Student: This site has a loop phenylalanine right beside a glutamate. The target is a bacterial YCII-related domain-containing protein: MAKAIKVSDLYSQPPGEFYLLYNLTMIIVLDRKITPEEFENAKEVYPDYIKTVVDTEKSVMAVGGEFHIDCEEALISQGSKLENLYGGGYRVSTKEVEYIAMSNFKPVLNKITYEVMDHEIRKKIYSLTKEYLEI

The starting binder is an antibody Fv: VH: QVKLQQSGAEFVKAGASVKLSCKTSGYITPDPYVHWVKQSPGQGLEWIGEIDLVAEVTNYNQKFKGKATLTVDKSSSTAYMHLNSLTSEDSAVYYCTSMLGKYNSWGQGTTVTVSS VL: DIELTQSPLSLPVSLGDQASISCTSSQSFLGSNGIIRLHWYLQKPGQSPKLLIYTVSNRDSGVPDRFSGSGSGTDFTLKISRVEAADLGIYFCSQRHLGLVTFGGGTKLEIK

A model of the two together, with the target as the first chain:
């Protein structure tokens, strides 16, 4: 059974055997609904919670891993602008969308809360998270 | 600069429960977790678990599932650890810490002494 | 599930000596972004642990440059080029992988 190269390899050191053998989590960048296999991988670190970062301009999101900053860096590496990125989460058992992450605190961009407060941005986060993660 | 202030020593009877507190102040990035660590007399450090101060997501060392319960009060920025069904093996110093690399900080520790 | 084994358990030194402490993991642990989350702490008597080195080789703010960390794969080393009295205490390595944290058993740095 061959193992796939993970999206997290976009941020890794130059490719090598260590990344293929030791990368047991992955950050998945979505522009479509997540597959069942990807969904289980996104839950590997936190079984009832998936960390999410949404690019509201490009309508893509990165999910999974241990830290929101890693999801954020995955999107930036694919051309997202920091000002369009918003962190949150998905509670698997309740199917609830959350709009709160430490990475949302970006004072240089006048973003001074951990929770996303803008109604239109929350609405977009909700719709993308439901479309891409609810299986 | 994160600062972690822990509650005072606890002297309790076997079979009882105890709730330890860890008040946080300052800015925590990029890892918002408060971790709890046990240090028994003359022994090393054991990770108990973590709680995200913002999202209230918990993650536990399997050894401590059922023994420890982590909660947070966001209005006071205080993390709590509840230890149930105490035995003499639970006598230890308990630390809270922000176990992030360059933002790491440790509380002063809370000694729990369980008597028979 | 990762076990960290430190050696030696006790390291007697004279002031001014070089010291070297080993931390060996039961398996490699690269994070999702390729970062190895291996950290070193010093615990002086009666105090909480304090961070010295994070992510293998990065000194925390205020840590003297006589402390250095290195390693890859499963083998990691903390070196102190010239031991001072303030350096005495117990050294711990730690790792974080897949949301789980473990500590090494500790190395006591003490005077001969």
């Amino acid at each position: 059974m061959a193992k796939a190269i993970k999206v997290s390899d976009l941020y890794s050191q130059p490719p090598g055997e260590f990344y293929l053998l030791y990368n047991l989590t992955m950050i998945i960048v979505l522009d479509r609904k997540i597959t069942p296999e990807e969904f289980e991988n996104a839950k590997e670190v936190y079984p009832d919670y998936i960390k999410t970062v949404v690019d509201t301009e490009k309508s893509v999101m990165a999910v999974g891993g241990e830290f929101h900053i890693d999801c954020e860096e995955a999107l930036i590496s694919q051309g997202s602008k920091l000002e369009n990125l918003y962190g949150g989460g998905y509670r698997v058992s309740t199917k609830e969308v959350e709009y709160i992450a430490m990475s949302n605190f970006k004072p240089v961009l006048n973003k001074i809360t951990y929770e996303v407060m803008d109604h239109e941005i929350r609405k977009k986060i909700y719709s993308l998270t439901k479309e891409y993660l609810e299986i | 600069q994160v600062k972690l202030q822990q509650s005072g020593a606890e002297f309790v009877k076997a079979g009882a429960s105890v709730k330890l507190s860890c008040k946080t102040s300052g800015y925590i990035t990029p890892d918002p977790y408060v971790h709890w660590v046990k240090q028994s007399p003359g022994q090393g450090l054991e990770w108990i678990g973590e709680i995200d101060l913002v999202a209230e997501v918990t993650n536990y060392n399997q050894k401590f599932k059922g023994k420890a319960t982590l909660t947070v009060d966001k209005s006071s920025s205080t993390a709590y650890m509840h230890l149930n069904s105490l035995t003499s093996e639970d006598s230890a110093v308990y630390y809270c810490t922000s176990m992030l690399g360059k933002y790491n900080s440790w509380g002063q520790g809370t000694t729990v002494t369980v008597s028979s | 599930d990762i076990e960290l084994t430190q050696s030696p358990l006790s390291l007697p030194v004279s002031l001014g000596d070089q010291a070297s402490i080993s931390c060996t993991s039961s398996q490699s642990f690269l994070g999702s972004n390729g970062i190895i989350r291996l950290h070193w702490y010093l615990q002086k008597p009666g105090q909480s642990p304090k961070l010295l080195i994070y992510t293998v080789s990065n000194r925390d703010s205020g840590v003297p440059d006589r402390f250095s960390g290195s390693g890859s794969g499963t083998d990691f080393t903390l070196k102190i080029s010239r031991v001072e009295a303030a350096d005495l205490g117990i050294y711990f390595c730690s790792q974080r992988h897949l949301g789980l944290v473990t500590f090494g058993g500790g190395t006591k740095l003490e005077i001969k």

Tutor: Those are the target's F67 and E66. Binder residues will carry VH or VL, numbered sequentially along each chain; all others are the target's. Every structure and outcome here is computed, with no experimental confirmation.

Student: Round one changes Y to H at VH position 33, which hydrogen-bonds to Y46 and K51, and L to K at VL position 98, whose backbone bonds to E66. Should binding be worse?

Tutor: No, it is predicted to be far better, and this becomes the working design. VH H33 keeps the Y46 bond, loses K51 and meets F67. VL K98 keeps the backbone bond and adds a salt bridge to E44. Either mutation could be responsible.

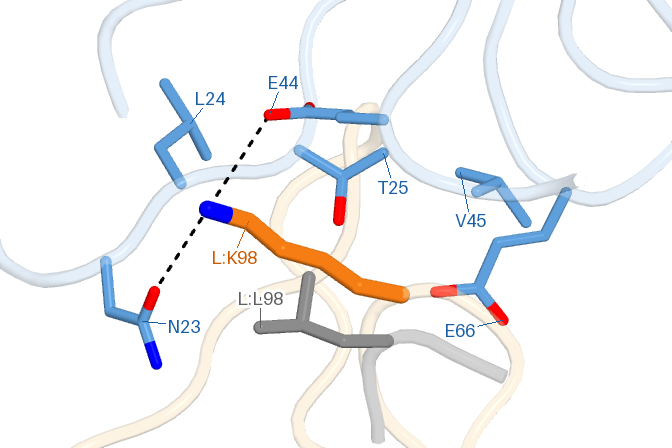
L to K at VL position 98 near E44 and E66, with the old side chain gray, the new one orange and target residues blue. Throughout, dashed lines are the polar contacts of just the one model drawn; the text goes by what most predictions agree on, which may be fewer bonds.

Student: VH V54, in CDR-H2, nestles against I100, A101, M102 and Y114. Would V to F at position 54 impair recognition?

Tutor: Yes, the prediction is worse. The ring loses A101, and VH N59 loses its bond to the V45 backbone. This hydrophobic patch probably suits a compact side chain.

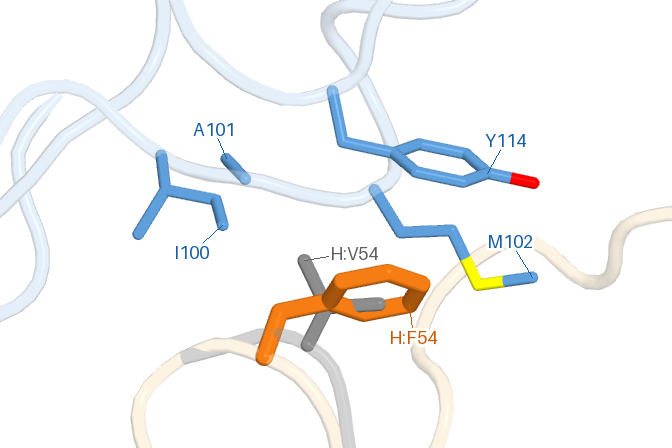
V to F at VH position 54, with I100, A101, M102 and Y114.

Student: Is it beneficial to combine D to P at VH position 31, which lies against F67, with S to Q at VL position 28, whose backbone bonds to N23?

Tutor: No, it is modelled as strongly detrimental. The binder shifts and both contacts go, with the proline only grazing M102. Proline may distort CDR-H1, but the two effects aren't separated.

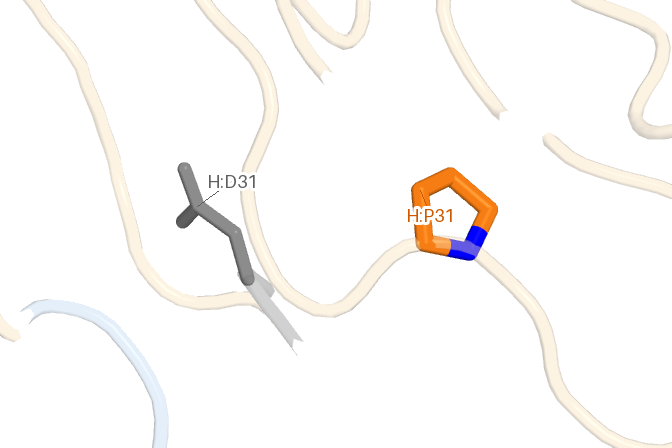
D to P at VH position 31, with the old binder overlaid on the new pose and no target residue close enough to draw.

Student: Next come Y to Q at VH position 27, which touches M102, and K to A at VL position 98, the partner of E44. Is affinity expected to rise?

Tutor: No real change is expected, so the working design stays. The M102 contact and the salt bridge vanish, while the backbone bond to E66 survives. That bridge therefore looks dispensable.

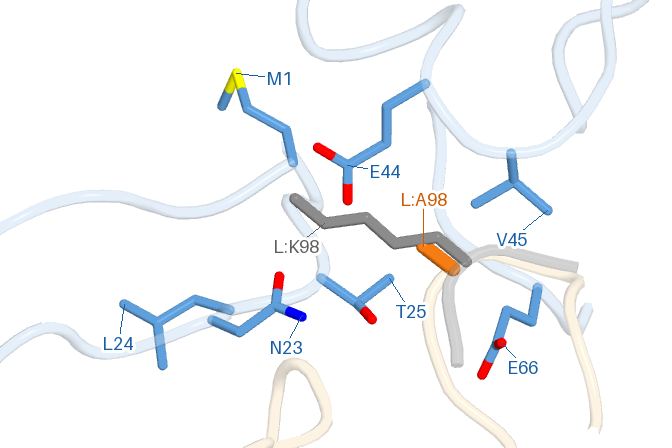
K to A at VL position 98, near E44, V45 and E66.

Student: In CDR-L1, VL L30 rests on L24, and VL G31 skims L24 and T25. Should L to V at position 30 with G to S at position 31 bind worse?

Tutor: Yes, far worse in the prediction. The pose moves, leaving both just brushing E44. VH H33 loses F67 and VH V57 loses Y46, so the disturbance seems to reach across both chains.

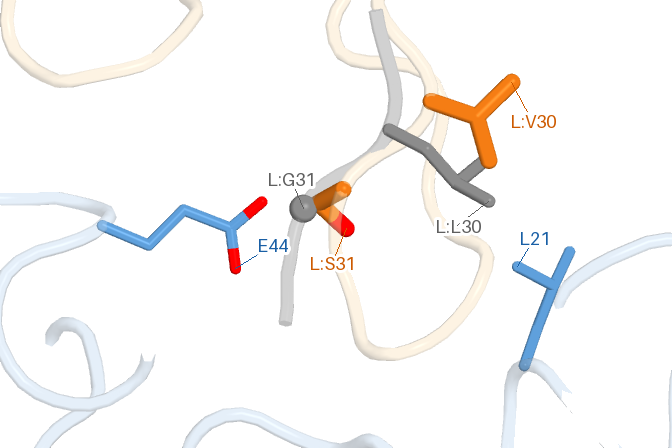
L to V at VL position 30 and G to S at position 31, near L21 and E44, with the old binder overlaid on the new pose.

Student: VH T29 grazes M102, and VH D52 forms a salt bridge with K51. I suggest that T to P at position 29 with D to S at position 52 impairs recognition. True?

Tutor: True, severely, by prediction; no reliable complex emerges. Serine cannot balance the charge of K51, though the proline may also be to blame.

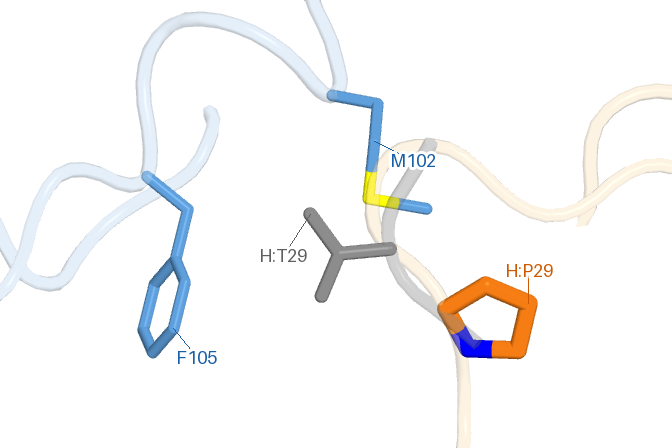
T to P at VH position 29, near M102 and F105, with the variant overlaid on the earlier pose.

Student: Can S to T at VL position 28, with its backbone bond to N23, be considered beneficial?

Tutor: No, it is computed to be inconsequential and isn't kept. The bond goes, while VL L30 gains Y22 and VL N33 settles against D70, perhaps compensating.

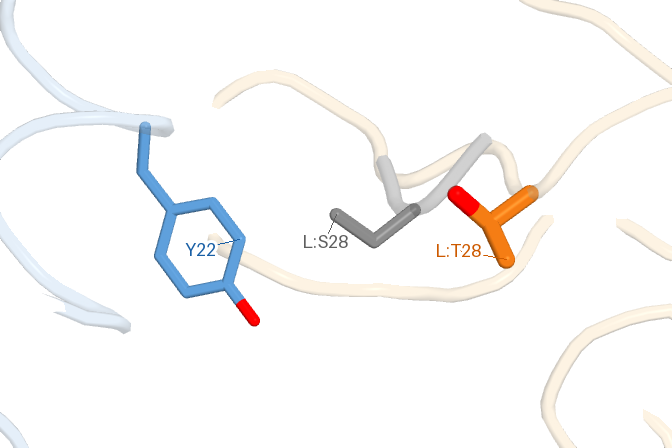
S to T at VL position 28, beside Y22.

Student: This round makes four VL mutations: L to V at position 30 and G to T at 31, both by L24; R to Y at 96, which pairs with E66 and touches F67; and K to N at 98, which pairs with E44. Should affinity increase?

Tutor: No, a large decrease is expected, and the binder has no dependable placement. Two positive charges facing glutamates disappear while CDR-L1 changes too, so no single cause stands out.

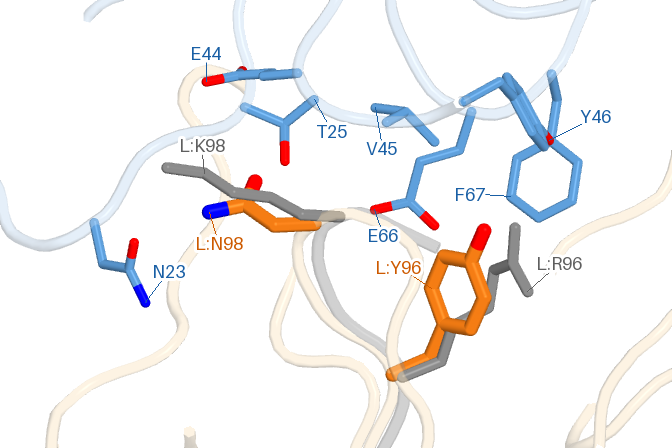
K to N at VL position 98 and R to Y at position 96, near E44, E66 and F67, with the variant overlaid on the earlier pose.

Student: In VH, take D to S at position 31, on F67; P to L at 32, on M102; E to R at 50, just reaching Y46; and V to I at 57, on Y46 and Y49. Worse than the working design?

Tutor: Yes, predicted to be far worse, with no trustworthy pose. Reversing a charge near K51 could be costly, but that is only one candidate among four.

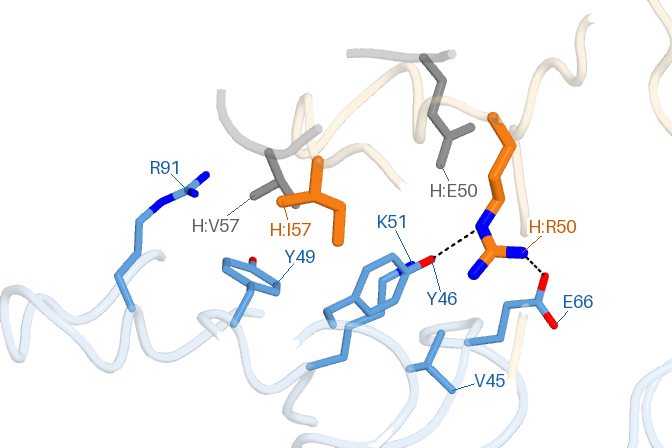
V to I at VH position 57 and E to R at position 50, near Y46, Y49 and K51.

Student: VL G99, in CDR-L3, lightly touches V45 and E66. Does G to K at position 99 impair recognition?

Tutor: It does, greatly, in the model, which finds no convincing complex. A nearby glutamate might seem to invite lysine, but this spot probably needs glycine's small size or backbone freedom.

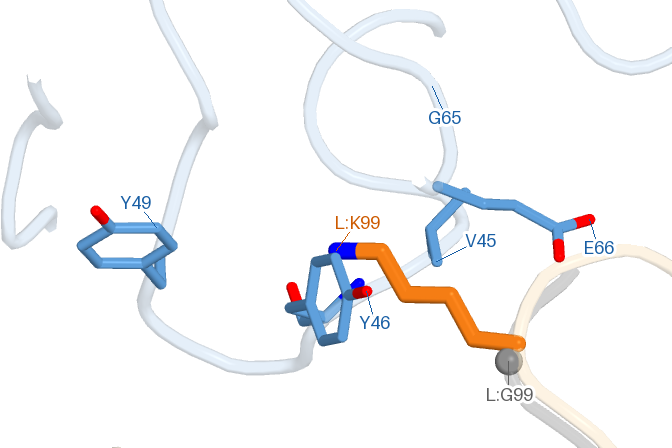
G to K at VL position 99, near V45, Y46 and E66, with the variant overlaid on the earlier pose.

Student: Would it help to change R to I at VL position 96 and K to D at VL position 98, the partners of E66 and E44?

Tutor: No, the predicted harm is large, and the pose becomes uncertain. Both salt bridges are ruled out, and aspartate would bring negative charge toward two glutamates, where repulsion is plausible.

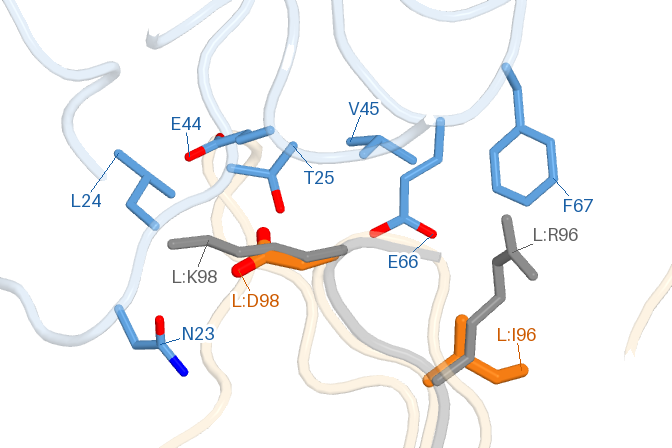
K to D at VL position 98 and R to I at position 96, near E44, E66 and F67, with the variant overlaid on the earlier pose.

Student: What about L to V at VL position 30 alone, where the leucine meets L24? Is higher affinity expected?

Tutor: No, much lower. Valine holds no steady contact, and VH H33 loses F67. Leucine's extra reach appears to matter, and this mutation could account for both earlier losses that included it.

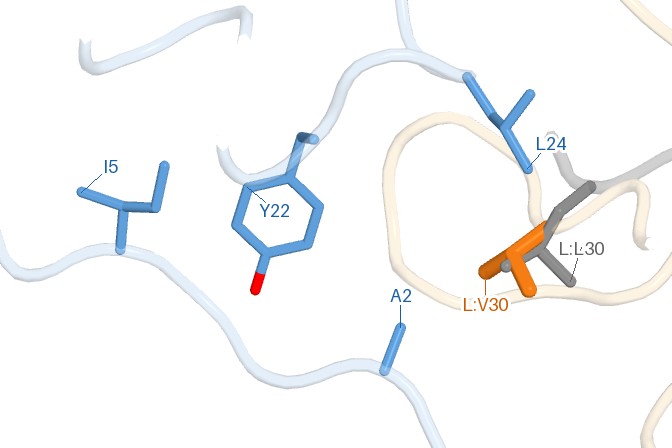
L to V at VL position 30, near I5, Y22 and L24.

Student: In VL, consider Q to Y at position 27, which brushes N23; N to D at 33, bonded to D70; G to R at 34, with no lasting contact; and H to G at 97, bonded to the N23 backbone. Should this bind worse?

Tutor: Yes, far worse by prediction, with no settled arrangement. Aspartate may repel D70, and glycine removes the side chain that held N23, but neither is tested alone.

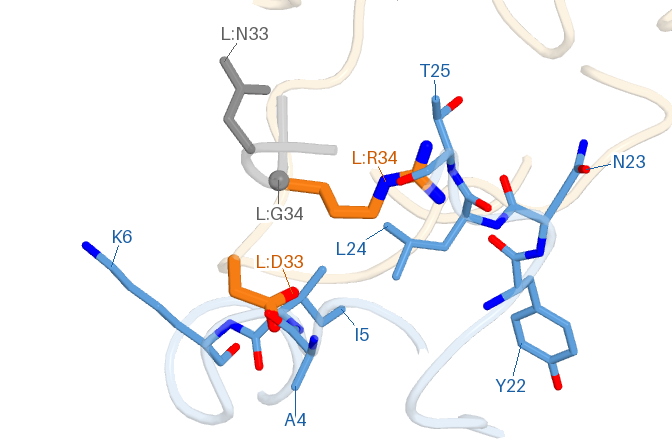
G to R at VL position 34 and N to D at position 33, near Y22, N23 and L24, with the variant overlaid on the earlier pose.

Student: VH K102, in CDR-H3, makes no steady contact. Is it true that K to P at position 102 impairs recognition?

Tutor: Not true; predicted recognition improves, and this becomes the working design. The pose shifts, yet the proline has no steady contact either, so contacts don't explain the gain. It may stiffen the loop.

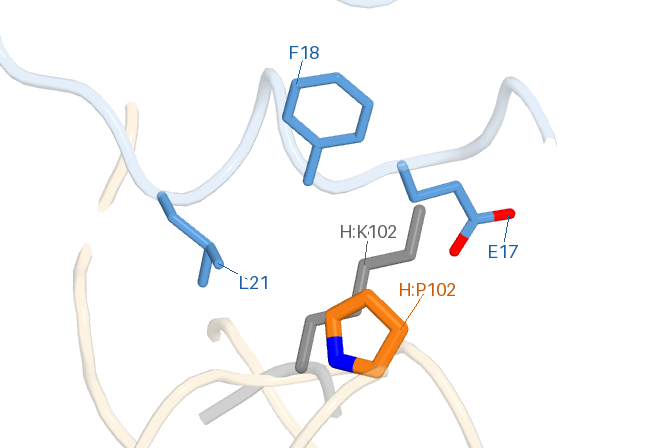
K to P at VH position 102, near E17, F18 and L21, with the old binder overlaid on the new pose.

Student: VH P32 sits against M102. Is P to F at position 32 beneficial?

Tutor: No, it is computed to be very detrimental. The ring keeps M102, but the binder moves: VL R96 loses F67, and VL K98 and VL G99 lose their backbone bonds to E66. New bonds to H68 and K51 apparently don't make up for that.

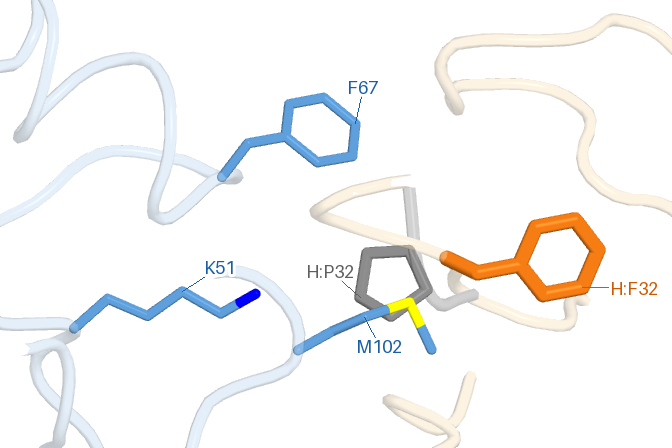
P to F at VH position 32, with K51, F67 and M102.

Student: Should affinity rise with P to R at VH position 32, again by M102, plus T to A at VH position 58, which skims Y46?

Tutor: No, a steep fall is expected, without a credible pose. A charged side chain may sit poorly against methionine, although the alanine could contribute.

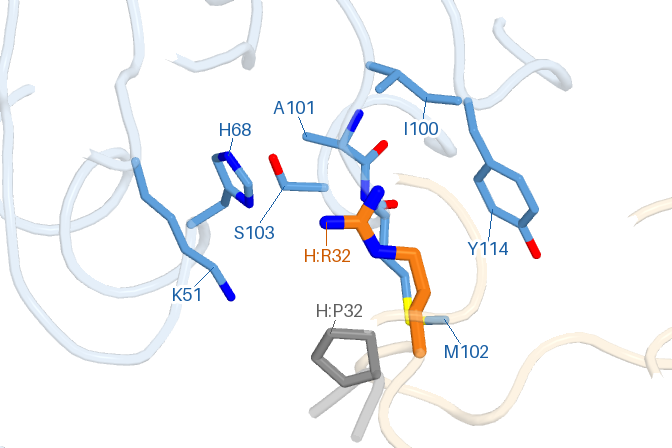
P to R at VH position 32, near K51, H68 and M102, with the variant overlaid on the earlier pose.

Student: Now take I to L at VH position 28 and L to I at VH position 53, neither in steady contact, with P to F at VH position 32, on M102, and R to Y at VL position 96, now touching only F67. Should binding be worse?

Tutor: No, it is predicted to be better, and all four are kept. In a shifted pose, VH L28 and VH F32 both meet M102, VL Y96 lies against E66 and F67, and VH I53 stays out of contact. VH H33 trades Y46 for K51, and VL R37 loses its bridge to E66. The phenylalanine hurt on its own, so its effect seems to depend on its companions, none of which can be singled out.

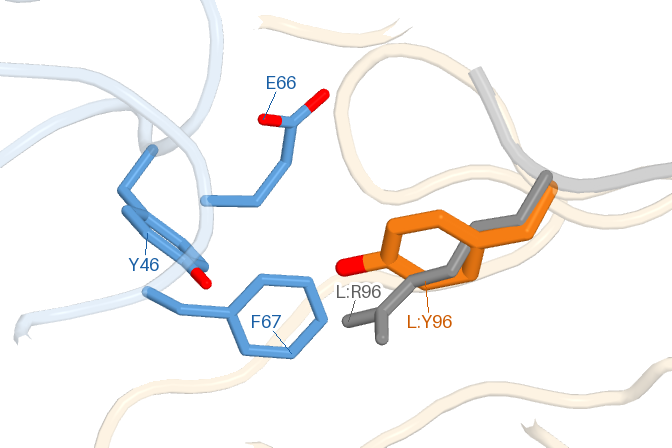
R to Y at VL position 96, near Y46, E66 and F67, with the old binder overlaid on the new pose.

Student: Which design is best overall?

Tutor: That one, with a confidently modelled interface and far better predicted binding than the start. It carries VH L28, F32, H33, I53 and P102, plus VL Y96 and K98: VH: QVKLQQSGAEFVKAGASVKLSCKTSGYLTPDFHVHWVKQSPGQGLEWIGEIDIVAEVTNYNQKFKGKATLTVDKSSSTAYMHLNSLTSEDSAVYYCTSMLGPYNSWGQGTTVTVSS VL: DIELTQSPLSLPVSLGDQASISCTSSQSFLGSNGIIRLHWYLQKPGQSPKLLIYTVSNRDSGVPDRFSGSGSGTDFTLKISRVEAADLGIYFCSQYHKGLVTFGGGTKLEIK

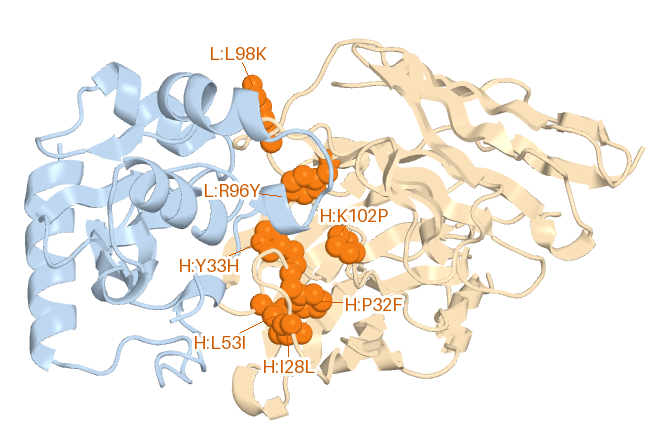
The final complex, with the target pale blue, the binder pale orange and side chains that differ from the start as orange spheres.

Student: So what does this target want?

Tutor: The predictions favor surrounding F67 from both chains, with rings at VH 33 and VL 96 alongside VH D31, VH L100 and VL R37. They favor hydrophobic side chains at VH 28 and 32 against M102, a compact valine at VH 54 for the patch from I100 to M102 and Y114, and proline at VH 102, which ends up against L10 and Y11. The best design also keeps VH V57 on Y46 and Y49, and meets K51 with an acid at VH 52 and a hydrogen bond from VH H33. VL 98 offers its backbone to E66, while its salt bridge to E44 seems optional.

They disfavor a bulky ring at VH 54, shortening VL L30 to valine, lysine in place of VL G99, and phenylalanine at VH 32 as a lone change. Less certainly, they argue against placing acids opposite E44, E66 or D70.